Fitting a nanobody to a mixed polar and apolar face of ribosomal protein uS8

A surface that interleaves charged groups with exposed hydrocarbon makes conflicting demands on a binder. Covering apolar side chains is favorable, but any neighboring carboxylate or amide that is buried with them needs a partner to replace the water it loses. The site considered here, on the small ribosomal subunit protein uS8 of Flavobacterium psychrophilum, poses this problem across helices, strands and loops.

The target sequence is: MYTDPIADYLTRVRNAAKANHKVVEIPASNMKKEITKILFDQGYILSYKFEDNAVQGSIKIALKYDKVTKESVIRDIQRISKPGLRKYSGSSTIPRILNGLGIAIVSTSKGLMTGKLAKQLNVGGEVICYVY

The starting binder, a nanobody of 120 residues, is: EVQLVESGGGLVQAGGSLRLSCAASGFTDSIYYSYWYRQAPGKEREWVAAITLSGSIYYADSVKGRFTISRDNSKNTVYLQMNSLKPEDTAVYYCNVATRDYYGSSYEYWGQGTQVTVSS

Here is the predicted structure of the unmutated complex.
């Protein structure tokens, strides 16, 4: 059986946002931590905390909602590159998500970053997910 | 009202240093990325450096090793320390920040710019 821990991470975040949960807790990994930092840096989540423990550690994410409407800031998250079907893009071909309203997260030789930053650094890489 | 005010520009001889500041005020949403760009006369605006809210830092290859971006959250100010300046660094330097509202919409804001002139 082939597993996709990144897809699991993204699904847990998406489901918690749809359920209007205030916090979601997910088993940690280095890539999950980097995605979490990008979601925070891009304003999709309110805050996060990395907790070490004797087994694996965890990521706690405080989800962000509109104070008036209570709608989630995260509209959708789409897993793009998968262990069974990797997806890559050059720096010039990274798509603009929702005409610039969303982001692409790209794994590059210079680290995990948004598609916008990858274009600025003139690097391409594996397209991990879209967030909107 | 949201404002970005750059300062610290000026005339300096090659090999010299300047520190630029970008003070942000009036933001109700968190500033998530802070960028420096520059534009020389007759040229396209080019990206110089970025700092994220989580502390990740990135530089254009042309300035790596000479420029340092930093942030003081208590003053809501981003800095660009420019060392070993060269005549090709002559440009108007702009700070650019991005925010995201509670509906998921992203907004970019630009300062008016500060002139940096490096004489040979």
């Amino acid at each position: 059986m082939y597993t996709d821990p990144i897809a699991d991470y993204l699904t847990r975040v998406r489901n918690a946002a749809k359920a209007n949960h205030k916090v979601v807790e997910i088993p940690a990994s280095n890539m999950k931590k980097e995605i979490t930092k990008i979601l925070f840096d891009q304003g999709y989540i309110l805050s996060y905390k990395f907790e070490d423990n004797a087994v694996q550690g965890s990521i706690k994410i405080a989800l962000k909602y509109d104070k008036v409407t209570k709608e989630s800031v995260i509209r959708d998250i789409q897993r793009i590159s998968k262990p069974g079907l990797r997806k890559y893009s050059g720096s010039s071909t990274i798509p603009r998500i929702l005409n610039g309203l969303g982001i692409a997260i790209v794994s590059t030789s210079k680290g995990l970053m948004t598609g916008k930053l990858a274009k600025q650094l003139n690097v391409g890489g594996e397209v991990i997910c879209y967030v909107y | 009202e949201v404002q970005l005010v750059e300062s610290g520009g000026g005339l300096v001889q090659a090999g010299g240093s300047l520190r630029l500041s970008c003070a942000a005020s009036g933001f109700t949403d968190s500033i998530y990325y802070s960028y420096w760009y520059r534009q020389a006369p007759g040229k396209e605006r080019e990206w110089v450096a970025a700092i994220t809210l989580s502390g990740s830092i990135y530089y254009a290859d042309s300035v790596k090793g000479r420029f340092t971006i930093s942030r003081d959250n208590s003053k809501n100010t981003v800095y660009l320390q420019m060392n070993s300046l060269k005549p090709e660094d002559t440009a108007v330097y702009y700070c650019n920040v991005a925010t995201r509202d509670y509906y998921g919409s992203s907004y970019e804001y630009w300062g008016q710019g500060t002139q940096v002139t490096v004489s040979s």

Residues are numbered sequentially along each chain, without an antibody numbering scheme. All structures and effects on binding are estimates computed by a predictive model, and none has been measured. Each variant is made from, and compared with, the best design so far, called the incumbent.

The first variant combines S54T and Y58F in the binder's CDR2. S54 rests against the target's K37 and hydrogen bonds to its D41 through both side chain and backbone, while Y58 lies on target L117 and L121. With these mutations, predicted affinity falls sharply. The model cannot place the binder reliably, so new contacts are unknown. Threonine's extra methyl may crowd D41, although the lost tyrosine hydroxyl could also matter.

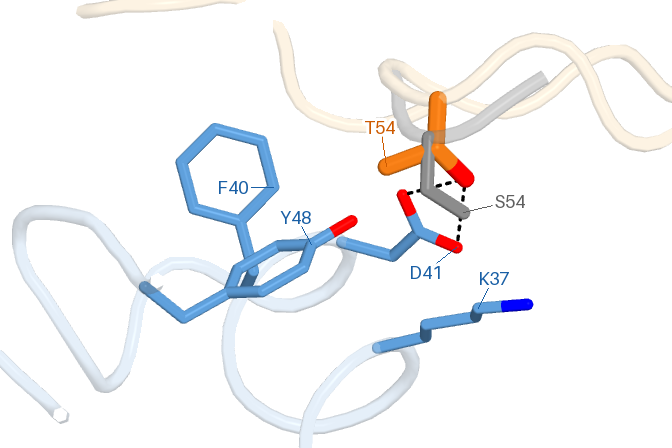
S54T beside target K37, F40, D41 and Y48, with the old side chain gray, the new one orange and target residues blue. Each close-up shows one of several predicted models, with close polar atoms joined by dashes; only those that persist from model to model count as bonds in the text.

The next variant pairs Y32L with S54E, again replacing the serine bonded to target D41. In CDR1, Y32 covers target D41, Q42 and G43 and hydrogen bonds to target K64. Introduced into the incumbent, the pair produces a large predicted loss in binding. No dependable arrangement emerges. Glutamate would plausibly repel D41, and leucine cannot supply the tyrosine's hydrogen bond.

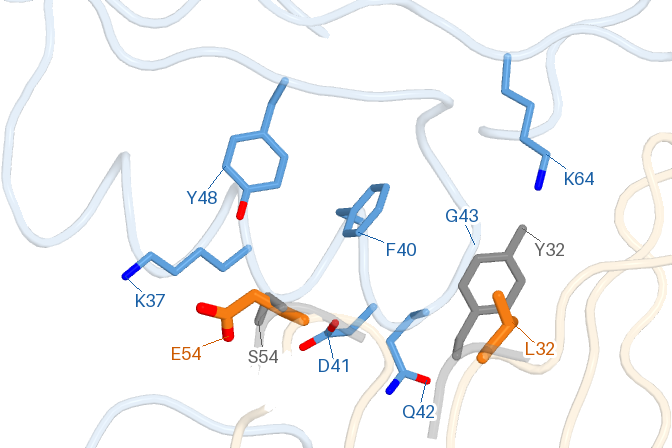
Y32L and S54E with target K37, D41, Q42, G43 and K64.

T52S and E108D each shorten a side chain. In CDR2, T52 touches and hydrogen bonds to target D41, while E108 in CDR3 forms a salt bridge with target K116. For this variant, computed affinity stays about level, and the incumbent stands. S52 keeps the hydrogen bond, suggesting that the hydroxyl matters more than the methyl, but D108 only grazes K116. The binder shifts, gaining contact with target L112, M113 and L117 while its Y32 lets go of G43 and K64, changes that may offset one another.

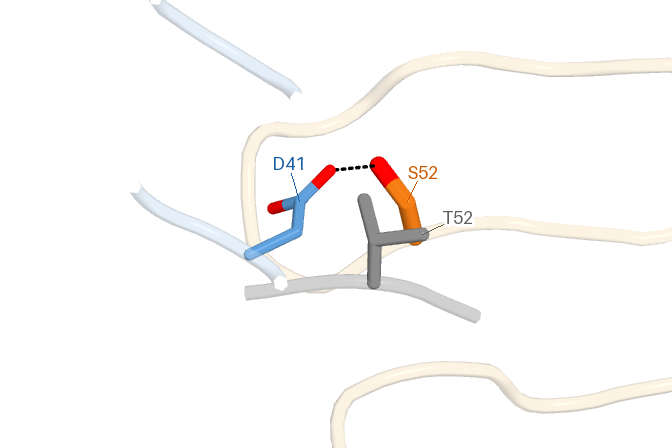
T52S beside target D41.

E108D recurs with G104F, a CDR3 mutation at a glycine that scarcely reaches target Y44, V73 and L101. The predicted result is improved binding, and this variant becomes the incumbent. F104 lies against all of those residues and G43, while D108 retains the K116 salt bridge. The binder shifts, bringing its Y33 and Y35 onto target L117 and loosening Y32. Covering a largely apolar patch is the likeliest source of the gain, though neither mutation is tested alone.

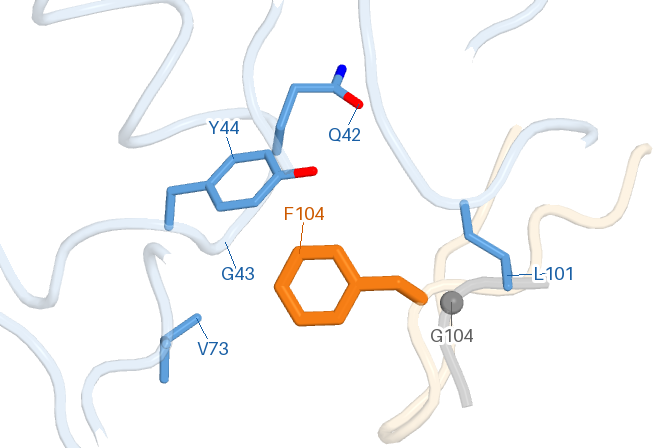
G104F with target G43, Y44, V73 and L101, the old binder laid onto the new pose.

Y33I is then combined with S54T. In CDR1, Y33 now hydrogen bonds to target Q42 and T114 and rests on T114 and L117, while S54 still holds D41. The prediction is much reduced binding, and the complex is too uncertain to interpret. S54T is shared with an earlier large loss, which casts suspicion on it, but isoleucine also forfeits the tyrosine's hydrogen bonds.

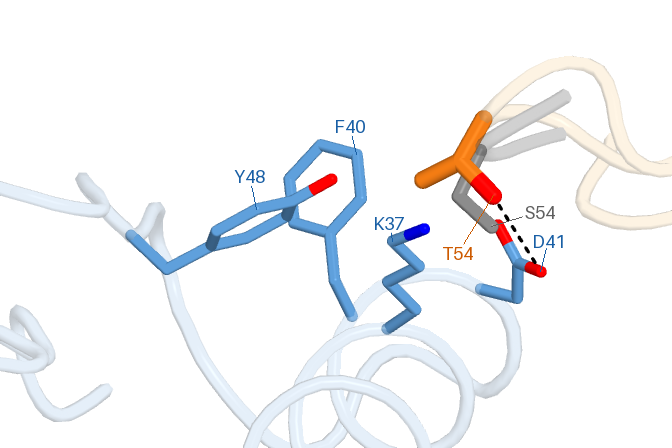
S54T with target K37, F40, D41 and Y48.

Y59D alters a CDR2 residue whose backbone hydrogen bonds to target K110, and A98Q a CDR3 residue at the fringe of target K116. In predicted binding, the pair is neither a gain nor a loss, and it is not retained. The backbone bond survives, as expected of a contact that needs no particular side chain, and Q98 remains peripheral. Elsewhere, binder Y32 regains some contact while D108 loses its salt bridge.

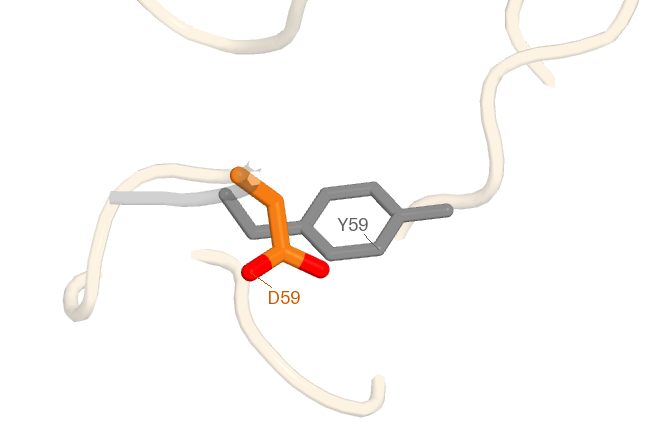
Y59D, with no target residue near enough to be drawn.

L53I and S54E change neighbors in CDR2, where the leucine lies against target F40 and D41 and the serine bonds to D41. The modelled affinity of the modified binder drops steeply, and its position becomes uncertain. Charge repulsion at D41 is again plausible, and isoleucine's branch near the backbone could distort the same turn.

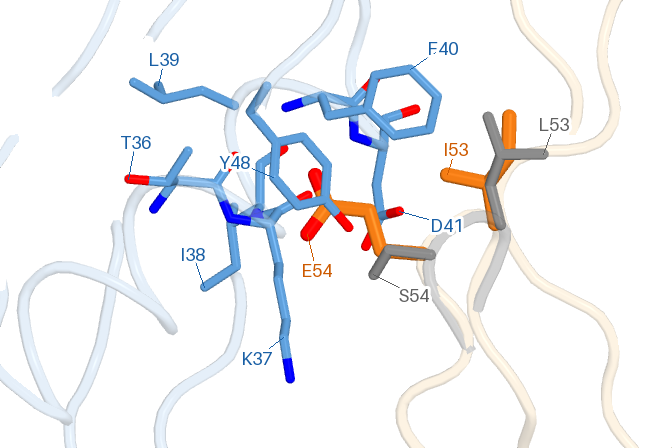
L53I and S54E near target K37, F40 and D41, the variant laid onto the earlier design's pose.

Y35H replaces a CDR1 tyrosine that touches target L117 and Q120 and hydrogen bonds to the latter, while T52D replaces a hydroxyl bonded to target D41. Together they produce a large computed loss, with no trustworthy structure. Aspartate would set one carboxylate against another, which is a likely cause, although the histidine may contribute.

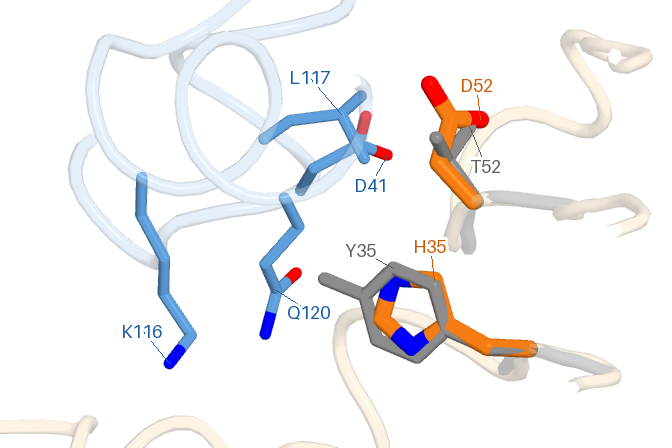
Y35H and T52D with target D41, K116, L117 and Q120, the variant laid onto the earlier design's pose.

R100K and Y103I both fall in CDR3. R100 lies along target Q42 and hydrogen bonds to it and to the backbone of L101, which Y103 only brushes. Relative to the incumbent, expected affinity falls far, and the model settles on no clear complex. Lysine keeps the charge but lacks arginine's flat array of donors, which may be what this polar spot needs. An effect of Y103I on the loop cannot be excluded.

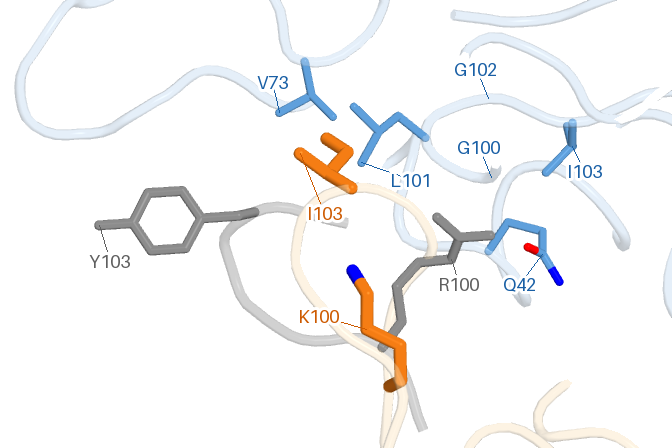
R100K and Y103I near target Q42, V73, G100 and L101.

F104L and S105L place adjacent leucines in CDR3. F104 covers target G43, Y44, V73 and L101, and S105 is marginally near L101. Predicted binding is essentially unaffected, so the incumbent stays. L104 keeps G43 and Y44 but gives up V73 and L101, and L105 remains marginal. Binder S106 gains a hydrogen bond to target K116 as Y33 loses one to T114. A smaller apolar group seems adequate at 104, at least in this combination.

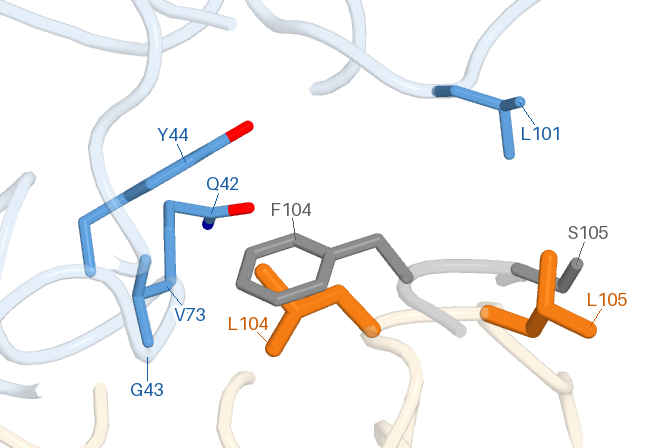
F104L and S105L with target G43, Y44, V73 and L101.

T52Y and S54H put rings in place of the small hydroxyl residues bonded to target D41. The model predicts far weaker binding and yields no credible docking. Both rings can donate hydrogen bonds, but they are probably too large to do so from backbone positions this close to the aspartate.

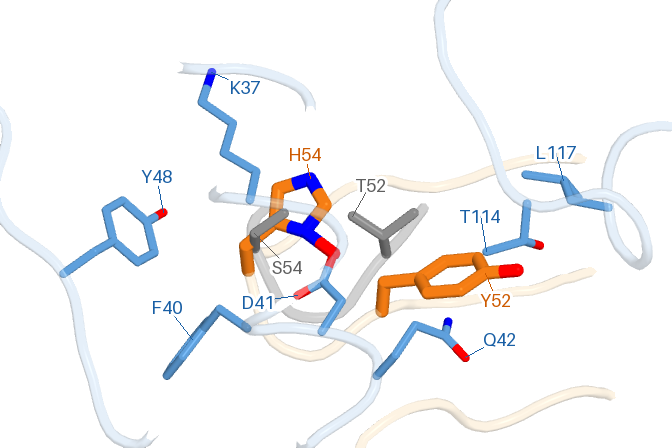
T52Y and S54H with target K37, F40, D41 and Q42.

L53Y comes with Y58L. L53 contacts target F40 and D41, while Y58 now spans target M113, L117 and L121 and hydrogen bonds to the backbone of L112. In predicted binding this is a long step backward, with the binder's placement unresolved. Leucine at 58 would remove both the broad ring and its hydroxyl, and tyrosine may be too bulky at 53. Their effects cannot be separated.

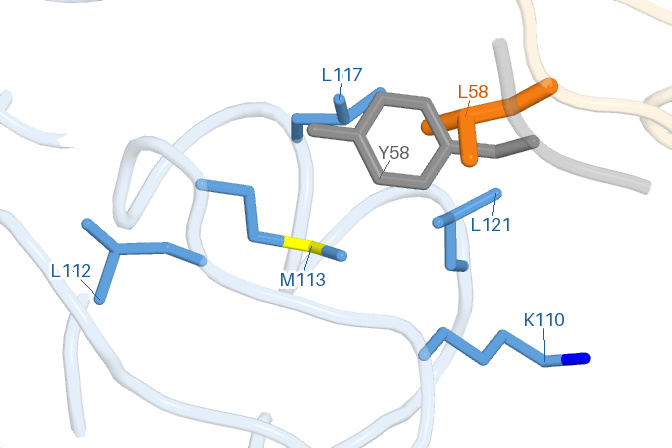
Y58L with target K110, L112, M113, L117 and L121.

Y33I returns alongside S56T. Y33 engages target Q42, T114 and L117, whereas S56, in CDR2, lies just within reach of target E34 and K37. With these mutations predicted affinity rises, and both pass into the new incumbent. I33 keeps only the L117 contact and T56 stays peripheral. Binder S106 gains a hydrogen bond to target K116 as D108 loses its salt bridge. These contacts do not readily explain the gain, but the tolerance of I33 further implicates S54T in the earlier loss.

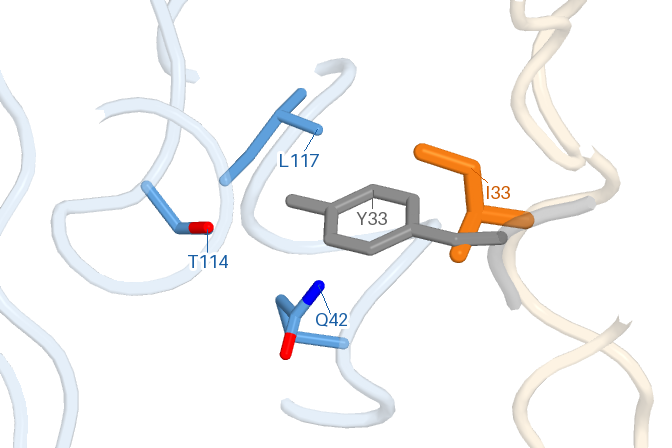
Y33I with target Q42, T114 and L117.

S54I and R100H replace the serine bonded to target D41 and the arginine bonded to target Q42. Introduced into the incumbent, they produce a severe predicted loss, leaving no reliable interface to inspect. Isoleucine has no hydroxyl to offer D41, and histidine may be too short for Q42, so either could be responsible.

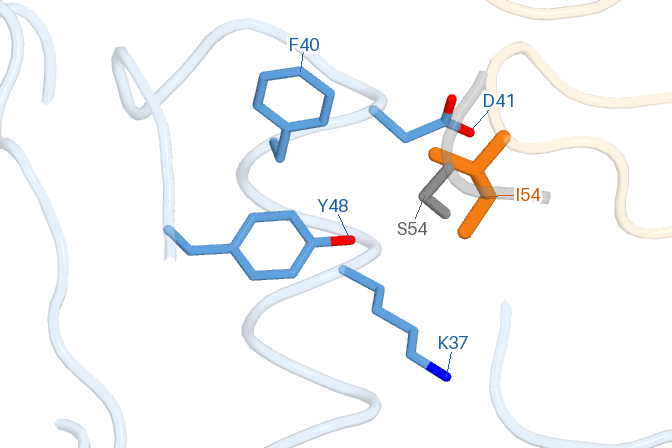
S54I beside target K37, F40, D41 and Y48.

Y35L and Y102F each remove a tyrosine hydroxyl. Y35 rests on target L117 and hydrogen bonds to Q120, and Y102, in CDR3, hydrogen bonds to target D66. For this variant, computed affinity rises, making it the incumbent. L35 only skims L117, Q120 and L121, F102 lies against D66, and binder D108 recovers its salt bridge with K116. The lost hydrogen bonds may have done little to repay desolvation, but the contacts leave the gain largely unexplained.

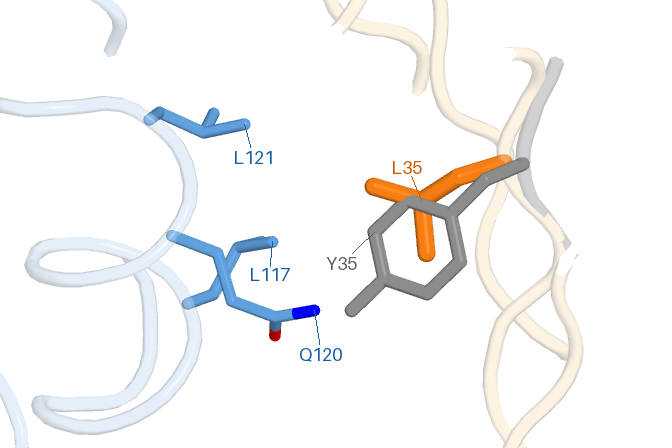
Y35L with target L117, Q120 and L121.

This design is the best overall, carrying Y33I, Y35L, S56T, Y102F, G104F and E108D. It is predicted to bind far better than the starting nanobody, through a confidently modelled interface.

Its sequence is: EVQLVESGGGLVQAGGSLRLSCAASGFTDSIYISLWYRQAPGKEREWVAAITLSGTIYYADSVKGRFTISRDNSKNTVYLQMNSLKPEDTAVYYCNVATRDFYFSSYDYWGQGTQVTVSS

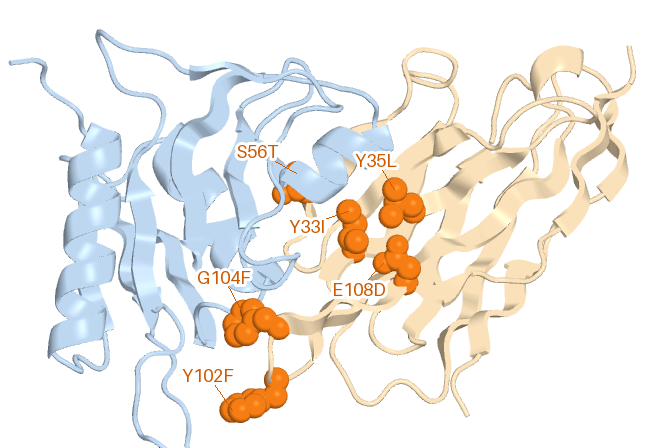
The final complex, with the target pale blue, the binder pale orange and the side chains that differ from the start as orange spheres.

The predictions favor, above all, small hydroxyl side chains facing target D41: serine at binder position 54 and threonine or serine at 52. Every variant that replaces S54 fares far worse, even with threonine, although each carries a second mutation. Acidic or bulky residues here are best avoided. On similarly paired evidence, the predictions favor keeping L53 against target F40, R100 at target Q42, and Y58 across target M113, L117 and L121.

Around this core, they favor an apolar residue at binder position 104, with phenylalanine covering target G43, Y44, V73 and L101 most fully, and they accept aliphatic residues at 33 and 35 near target L117 and phenylalanine at 102. Binder D61 and D108 complement target K110 and K116, though the K116 bridge appears dispensable. The modelled site thus calls for closely fitted hydrogen bond donors at D41 and Q42, with apolar cover on either side.